Designing a minibinder against an HTH domain-containing protein from Cytophagales

The surface this binder covers has two parts: a largely hydrophobic patch formed by helices, and a neighbouring strand whose backbone is available for hydrogen bonding. The target is an HTH domain-containing protein from Cytophagales, possibly just one domain of it, and the binder has 82 residues. None of these binders was made or tested, so every structure and binding effect is a computed prediction.

Target sequence: MPLQTFPQTLALIGRIDYLIRTRATGTPEQMAERLGVSRSTWFNYVAVLKTDMNFPIEYDRQAQTYYYTRPGAFRMGYVVTEPDVAMPTI

Starting binder: SNDDFVVAFPVSKSARRLIASVRRPGTKYRAVLKIYLEENPGKSIEEVAEEFADFLEKESGLTFSKKTRKELVDALVEVAEQ

Predicted complex (target, then binder):
Amino acid sequence: MPLQTFPQTLALIGRIDYLIRTRATGTPEQMAERLGVSRSTWFNYVAVLKTDMNFPIEYDRQAQTYYYTRPGAFRMGYVVTEPDVAMPTI
Amino acid sequence: SNDDFVVAFPVSKSARRLIASVRRPGTKYRAVLKIYLEENPGKSIEEVAEEFADFLEKESGLTFSKKTRKELVDALVEVAEQ
């Protein structure tokens, strides 16, 4: 029975992010097993993160790991809203 | 540098900004809602939107008026149904 709350769902995404960032996911099957989900559920998580969050996720078949194609981060907590606190770009 | 993708879950200073944020196309709120629905298949979209609104109100530190709360829930339902 799923026991997810929204903090738990956000923690799940954070854990996935950490493993992809550190190139430590393993195969799709290993990730599904680690998370306690089916392979199809894992593929759906990856698809949602790529499509709706624009995570630049790809899979490296030789290294048997997911990775990001460019640097980035998933962060939780305080975010400076752009209309109130615009950071200078110069 | 600024090429990095960053997805942050904001603690907005304004309920209006939070609601506008929820309504943006390709929003992180949709992704979190979809994953949550996957993890909670017995819950309706309306139930999930109410729970997420509770979470967002708590995380923002804001006290939403009844009208603002309803507007947030409606936005979350709309996004979850896309």
């Amino acid at each position: 029975m799923p026991l997810q709350t929204f903090p738990q769902t956000l923690a799940l995404i954070g854990r996935i992010d950490y493993l992809i960032r550190t190139r430590a996911t393993g195969t799709p099957e290993q990730m599904a097993e680690r998370l306690g989900v089916s392979r199809s559920t894992w593929f759906n998580y990856v698809a949602v993160l790529k499509t709706d969050m624009n995570f630049p996720i790809e899979y490296d078949r030789q290294a048997q790991t997911y990775y990001y194609t460019r640097p980035g981060a998933f962060r939780m907590g305080y975010v400076v809203t752009e209309p109130d606190v615009a950071m200078p770009t110069i | 540098s600024n090429d990095d993708f960053v997805v942050a879950f904001p603690v907005s200073k304004s309920a209006r900004r939070l609601i506008a944020s929820v309504r943006r196309p390709g929003t992180k709120y949709r992704a979190v809602l979809k994953i949550y629905l996957e993890e909670n298949p017995g819950k309706s979209i309306e139930e999930v939107a109410e729970e997420f609104a509770d979470f967002l109100e708590k995380e923002s530190g804001l006290t939403f008026s009844k009208k603002t709360r309803k507007e947030l829930v409606d936005a979350l339902v709309e996004v979850a149904e896309q």

At the start, the binder's first strand pairs with target A73, R75 and G77, while its second and third helices surround target F6. Each trial mutates the binder and is compared with the incumbent, the best design so far.

In trial 1, what does T27->S do in a binder loop? Prediction: the variant ranks about the same, and the incumbent stays. Threonine and serine both only graze target D52, so the missing methyl group seems unimportant. Elsewhere, binder N40 gains a hydrogen bond to the backbone of target Q4, while binder K34 loses its salt bridge to target D52.

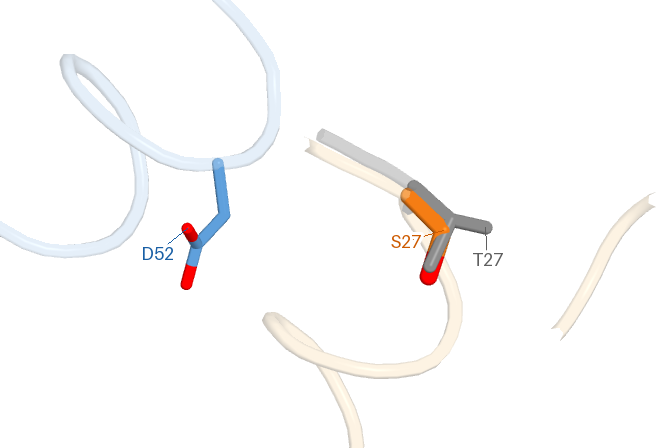
T27->S near target D52, with the old side chain gray, the new one orange and the target's residues blue. Only one of the repeated predictions is pictured each time, with dashes for its possible hydrogen bonds; the text counts only contacts that most of the models share.

Trial 2 combines D4->I in a loop with E39->I in the second helix. How does replacing two acids with isoleucine fare? Prediction: it binds worse and is dropped. Binder D4 only brushes target P71, but binder E39 rests on target Q4 and hydrogen bonds to target Y45. Isoleucine cannot make that bond, a possible cost, though the variant has no reliable modelled position to confirm it.

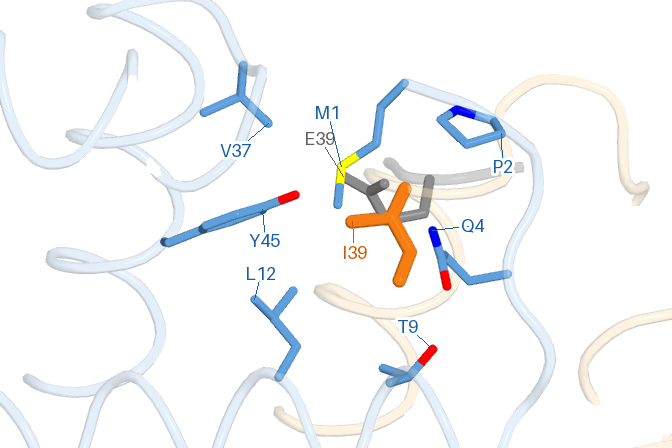
E39->I with target Q4, T9, L12 and Y45.

What happens in trial 3, with V7->Y on the strand and A31->K and E39->Y on the second helix? Prediction: the design ranks lower and is discarded. Binder V7 fits against target M53, F55 and F74, and binder A31 against target D52 and M53. Larger side chains might crowd these spots, but the new complex is too uncertain to tell.

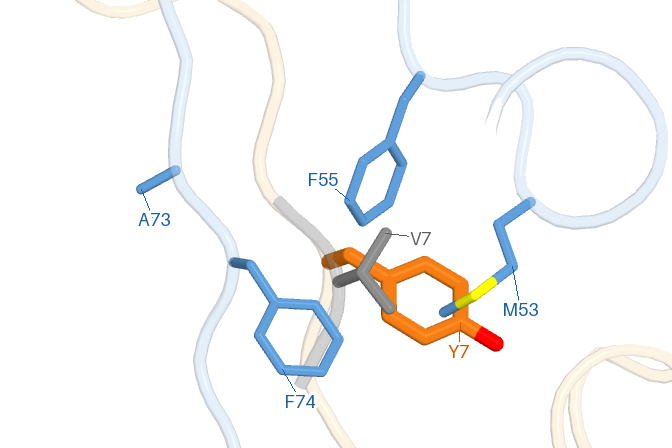
V7->Y with target M53, F55, A73 and F74.

Trial 4 makes I35->V and E39->Y in the second helix and F52->Y in the third. What follows? Prediction: a much weaker binder is expected, so the incumbent holds. Binder I35 nestles among target T9, I13, Y45 and V48, and binder F52 touches target F6. Valine may underfill the first site and a hydroxyl may disturb the second, but no dependable arrangement emerges.

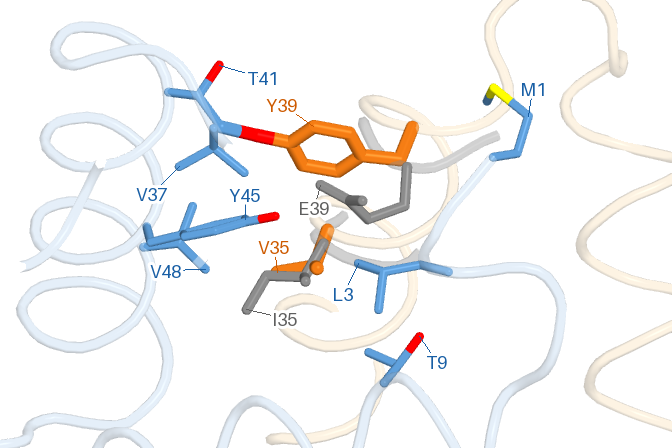
E39->Y and I35->V with target T9, T41, Y45 and V48.

How does the second helix respond to L33->A and I35->V in trial 5? Prediction: this variant ranks far lower and is set aside. Binder L33 lies against target F6, so both mutations remove carbon from hydrophobic contacts. Looser packing is a plausible cause, although the variant cannot be placed reliably.

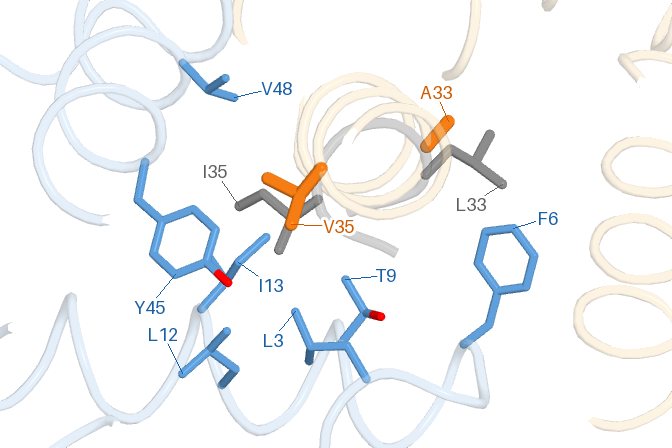
I35->V and L33->A with target F6, T9, I13, Y45 and V48.

In trial 6, what comes of F9->M on the strand with I35->M and E39->A on the second helix? Prediction: binding is worse, and the incumbent remains. Binder F9 leans on target L10 while its backbone bonds to target R75 and G77. Flexible methionines may fill the two hydrophobic sites less well, and alanine cannot bond to target Y45. The new contacts are unresolved.

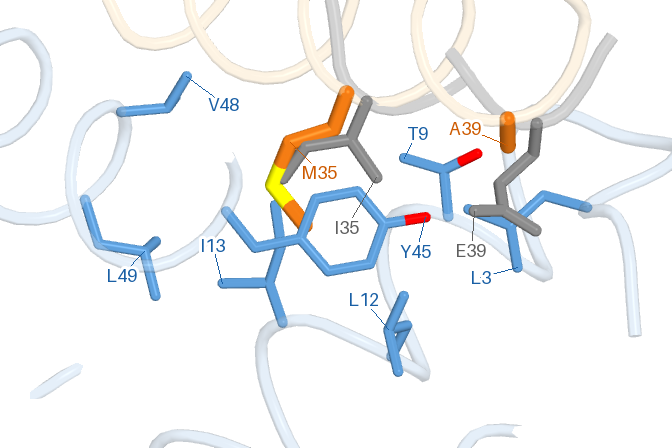
I35->M and E39->A with target T9, I13, Y45 and V48.

Trial 7 pairs F5->M on the strand with N40->L in a loop. Where does it rank? Prediction: far lower, so neither mutation is kept. Binder F5 sits among target F55, P56, Y68 and R70 through A73, whereas binder N40 only skims target Q4. Losing the ring is the likelier cause, but the mutations are not separated and the variant's placement is uncertain.

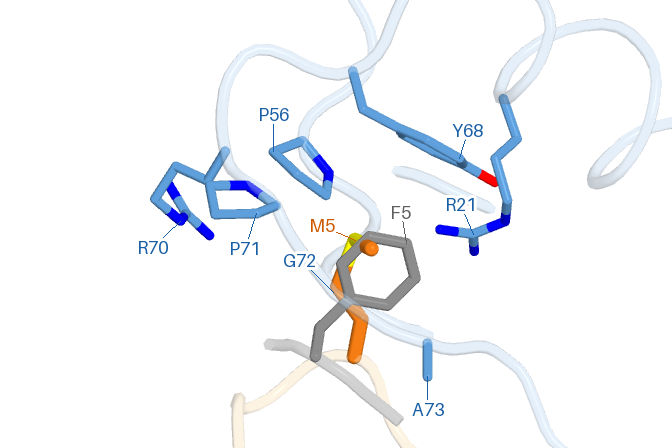
F5->M with target P56, Y68, R70, P71, G72 and A73.

What about three aromatic replacements in trial 8, F5->W, F9->Y and L33->F? Prediction: the result is expected to be a weaker binder and is not retained. The original residues meet the target around Y68, L10 and F6, respectively. Each replacement is bigger and may not fit, though there is no trustworthy complex to inspect.

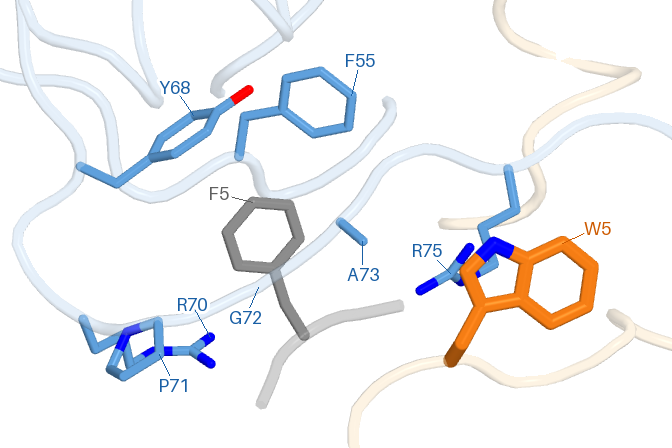
F5->W, laid onto the earlier design's pose, with target F55, Y68, R70 and P71.

Trial 9 introduces F5->N on the strand and F55->M in the third helix. What is the effect? Prediction: it ranks lower, leaving the incumbent in place. Binder F55 covers target F6, P7 and L10, so both parts of the interface lose an aromatic ring. Small, polar asparagine seems a poor substitute for binder F5, but where the variant sits is unclear.

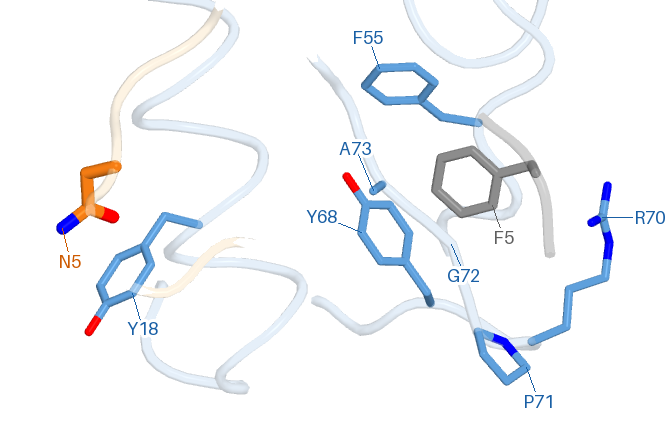
F5->N, laid onto the earlier design's pose, with target F55, Y68, P71 and A73.

In trial 10, how do V11->F on the strand and L33->F on the second helix perform? Prediction: they bind far worse and are abandoned. Binder V11 hardly reaches target V79, while binder L33 adjoins target F6. Either ring might cause crowding, but without a credible placement the contacts do not explain so large a drop.

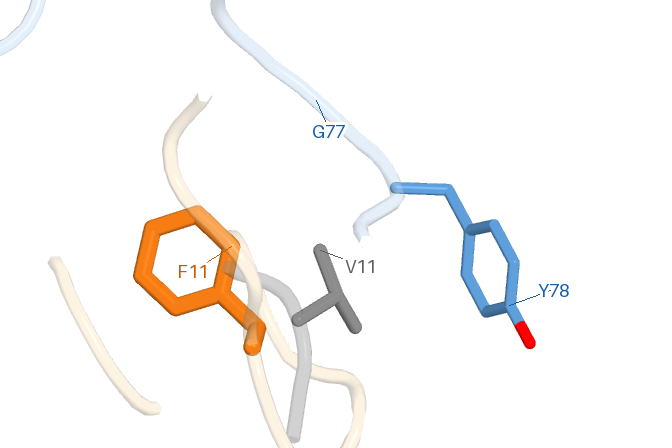
V11->F, laid onto the earlier design's pose, with target G77 and Y78.

What does trial 11 bring, with F5->L on the strand, P41->Y in a loop and V48->Y in the third helix? Prediction: a far lower rank, and the incumbent continues. Binder P41 has no lasting target contact and binder V48 only grazes target F6. Leucine may not match the broad contact of binder F5, or the tyrosines may disturb the binder's fold. The modelled complex is too doubtful to decide.

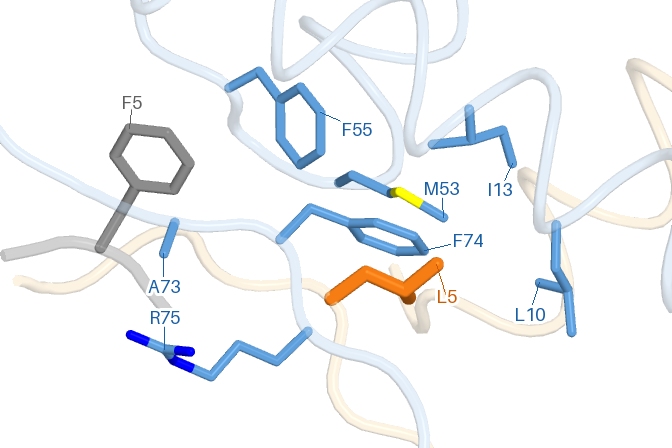
F5->L, laid onto the earlier design's pose, with target M53, F55, A73 and F74.

Trial 12 makes F55->I alone, in the third helix. How does it compare? Prediction: it is expected to be a much weaker binder and is rejected. No convincing complex is found, and here one mutation is responsible. Isoleucine is hydrophobic but smaller and branched near the backbone, so it probably cannot cover target F6, P7 and L10 as the flat ring does.

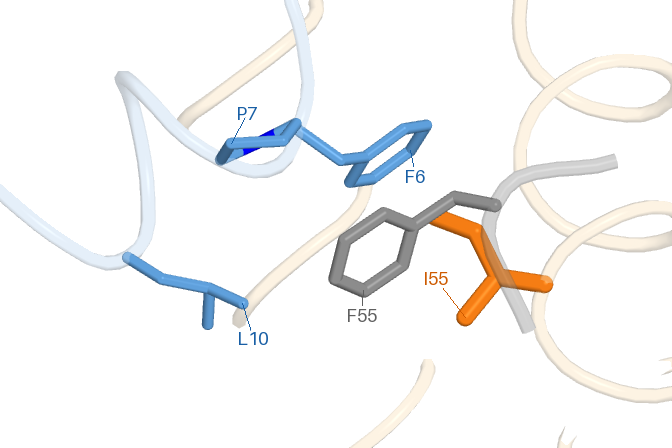
F55->I with target F6, P7 and L10.

In trial 13, what results from P10->R on the strand and A31->G on the second helix? Prediction: the design ranks higher and becomes the incumbent. Binder P10 brushes target G77 and V79, and arginine brushes only G77. Glycine loosens the contact with target D52 and M53, while binder I35 gains one with target L49. Removing proline may favor a regular strand, or glycine may let the helix settle differently, but neither mutation is tested alone.

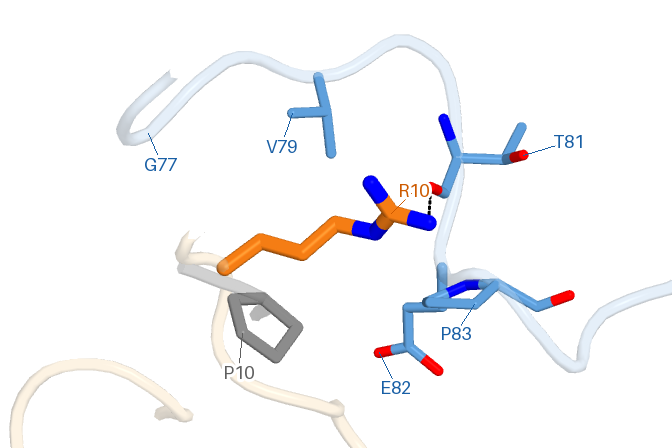
P10->R with target G77, V79, T81 and E82.

Trial 14 makes E39->Q in the second helix. What does exchanging an acid for its amide do? Prediction: binding is better, and this becomes the incumbent. Binder E39 now hydrogen bonds to target T9, and glutamine keeps that bond while also resting against target Q4. A neutral polar group is probably easier to bury here, and it retains hydrogen bonding that the earlier isoleucine and alanine lacked and tyrosine would position differently.

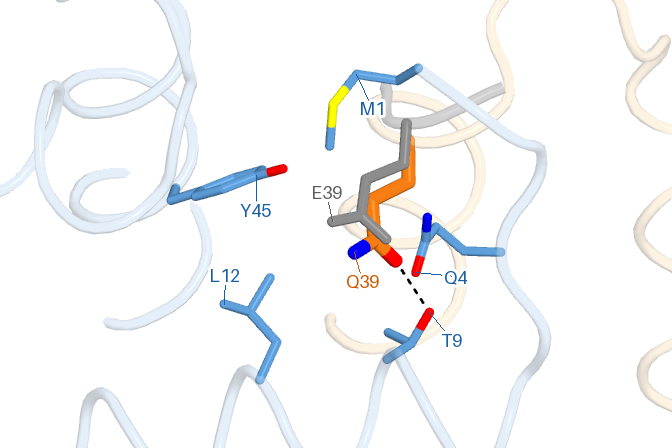
E39->Q with target Q4, T9, L12 and Y45.

How does trial 15 turn out, with F5->E on the strand, K13->F in a loop and V48->E in the third helix? Prediction: it ranks far lower, and the incumbent stands. The binder shifts. Its position 5 loses all stable contact, its position 48 slips to a graze of target F6, and the new phenylalanine only skims target T81. Backbone bonds from binder V7 and F9 to target A73 and G77 also vanish. Putting charges at hydrophobic contacts probably dislodges the strand.

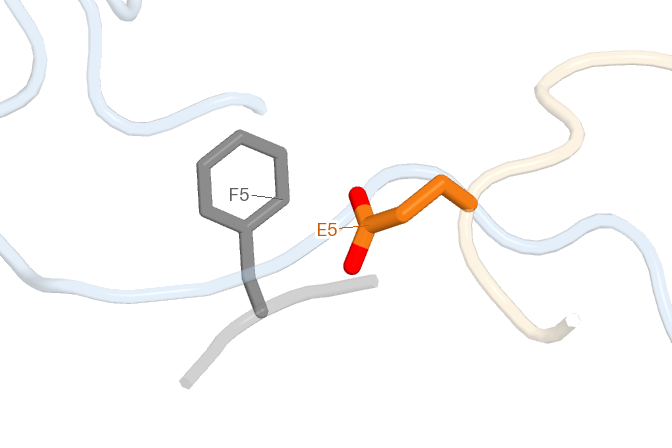
F5->E, with the old binder laid onto the new pose and no target residue close enough to draw.

In trial 16, what do V11->I on the strand, E38->I in the second helix and V48->A in the third achieve? Prediction: a stronger binder is expected, and it becomes the incumbent. Binder position 11 gains a backbone hydrogen bond to target G77. Position 38 gives up hydrogen bonds to target T41 and N44 and lies against N44 and Y45, while position 48 eases away from target F6. Binder Q39 gains contacts with target L12 and Y45, although binder I35 and Y36 lose some. Longer strand pairing and nonpolar cover for target Y45 may both help, but the credit cannot be divided.

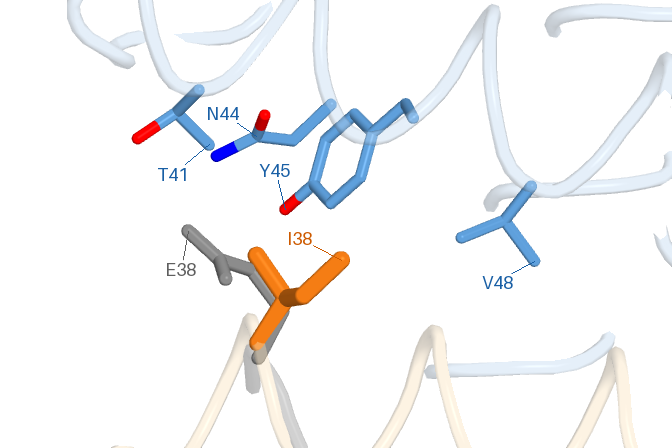
E38->I with target T41, N44, Y45 and V48.

This design is the best overall, carrying P10->R, V11->I, A31->G, E38->I, E39->Q and V48->A. It ranks far higher than the start, and its interface is predicted with confidence.

Final binder: SNDDFVVAFRISKSARRLIASVRRPGTKYRGVLKIYLIQNPGKSIEEAAEEFADFLEKESGLTFSKKTRKELVDALVEVAEQ

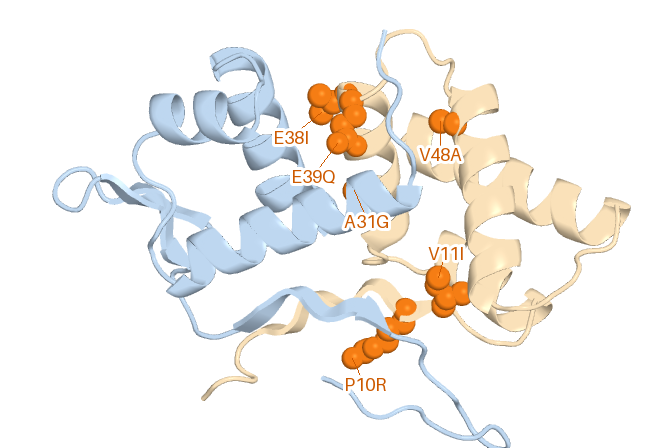
The final complex, with the target pale blue, the binder pale orange and the side chains that differ from the start as orange spheres.

The predictions favor a binder strand paired along target A73 to G77, with binder F5 against target Y68 and P71 and hydrophobic binder V7 and F9 beside target F74. They favor enclosing target F6 with binder V32, L33, Y36, F52 and especially F55, and keeping binder I35 against target I13 and Y45. Nearby, neutral, polar binder Q39 suits target T9, while binder R30 and K34 form salt bridges with target D52. They disfavor isoleucine at binder position 55 and, less certainly because those mutations came in groups, replacing binder F5, shrinking I35, resizing L33, or adding bulk or charge at binder position 48.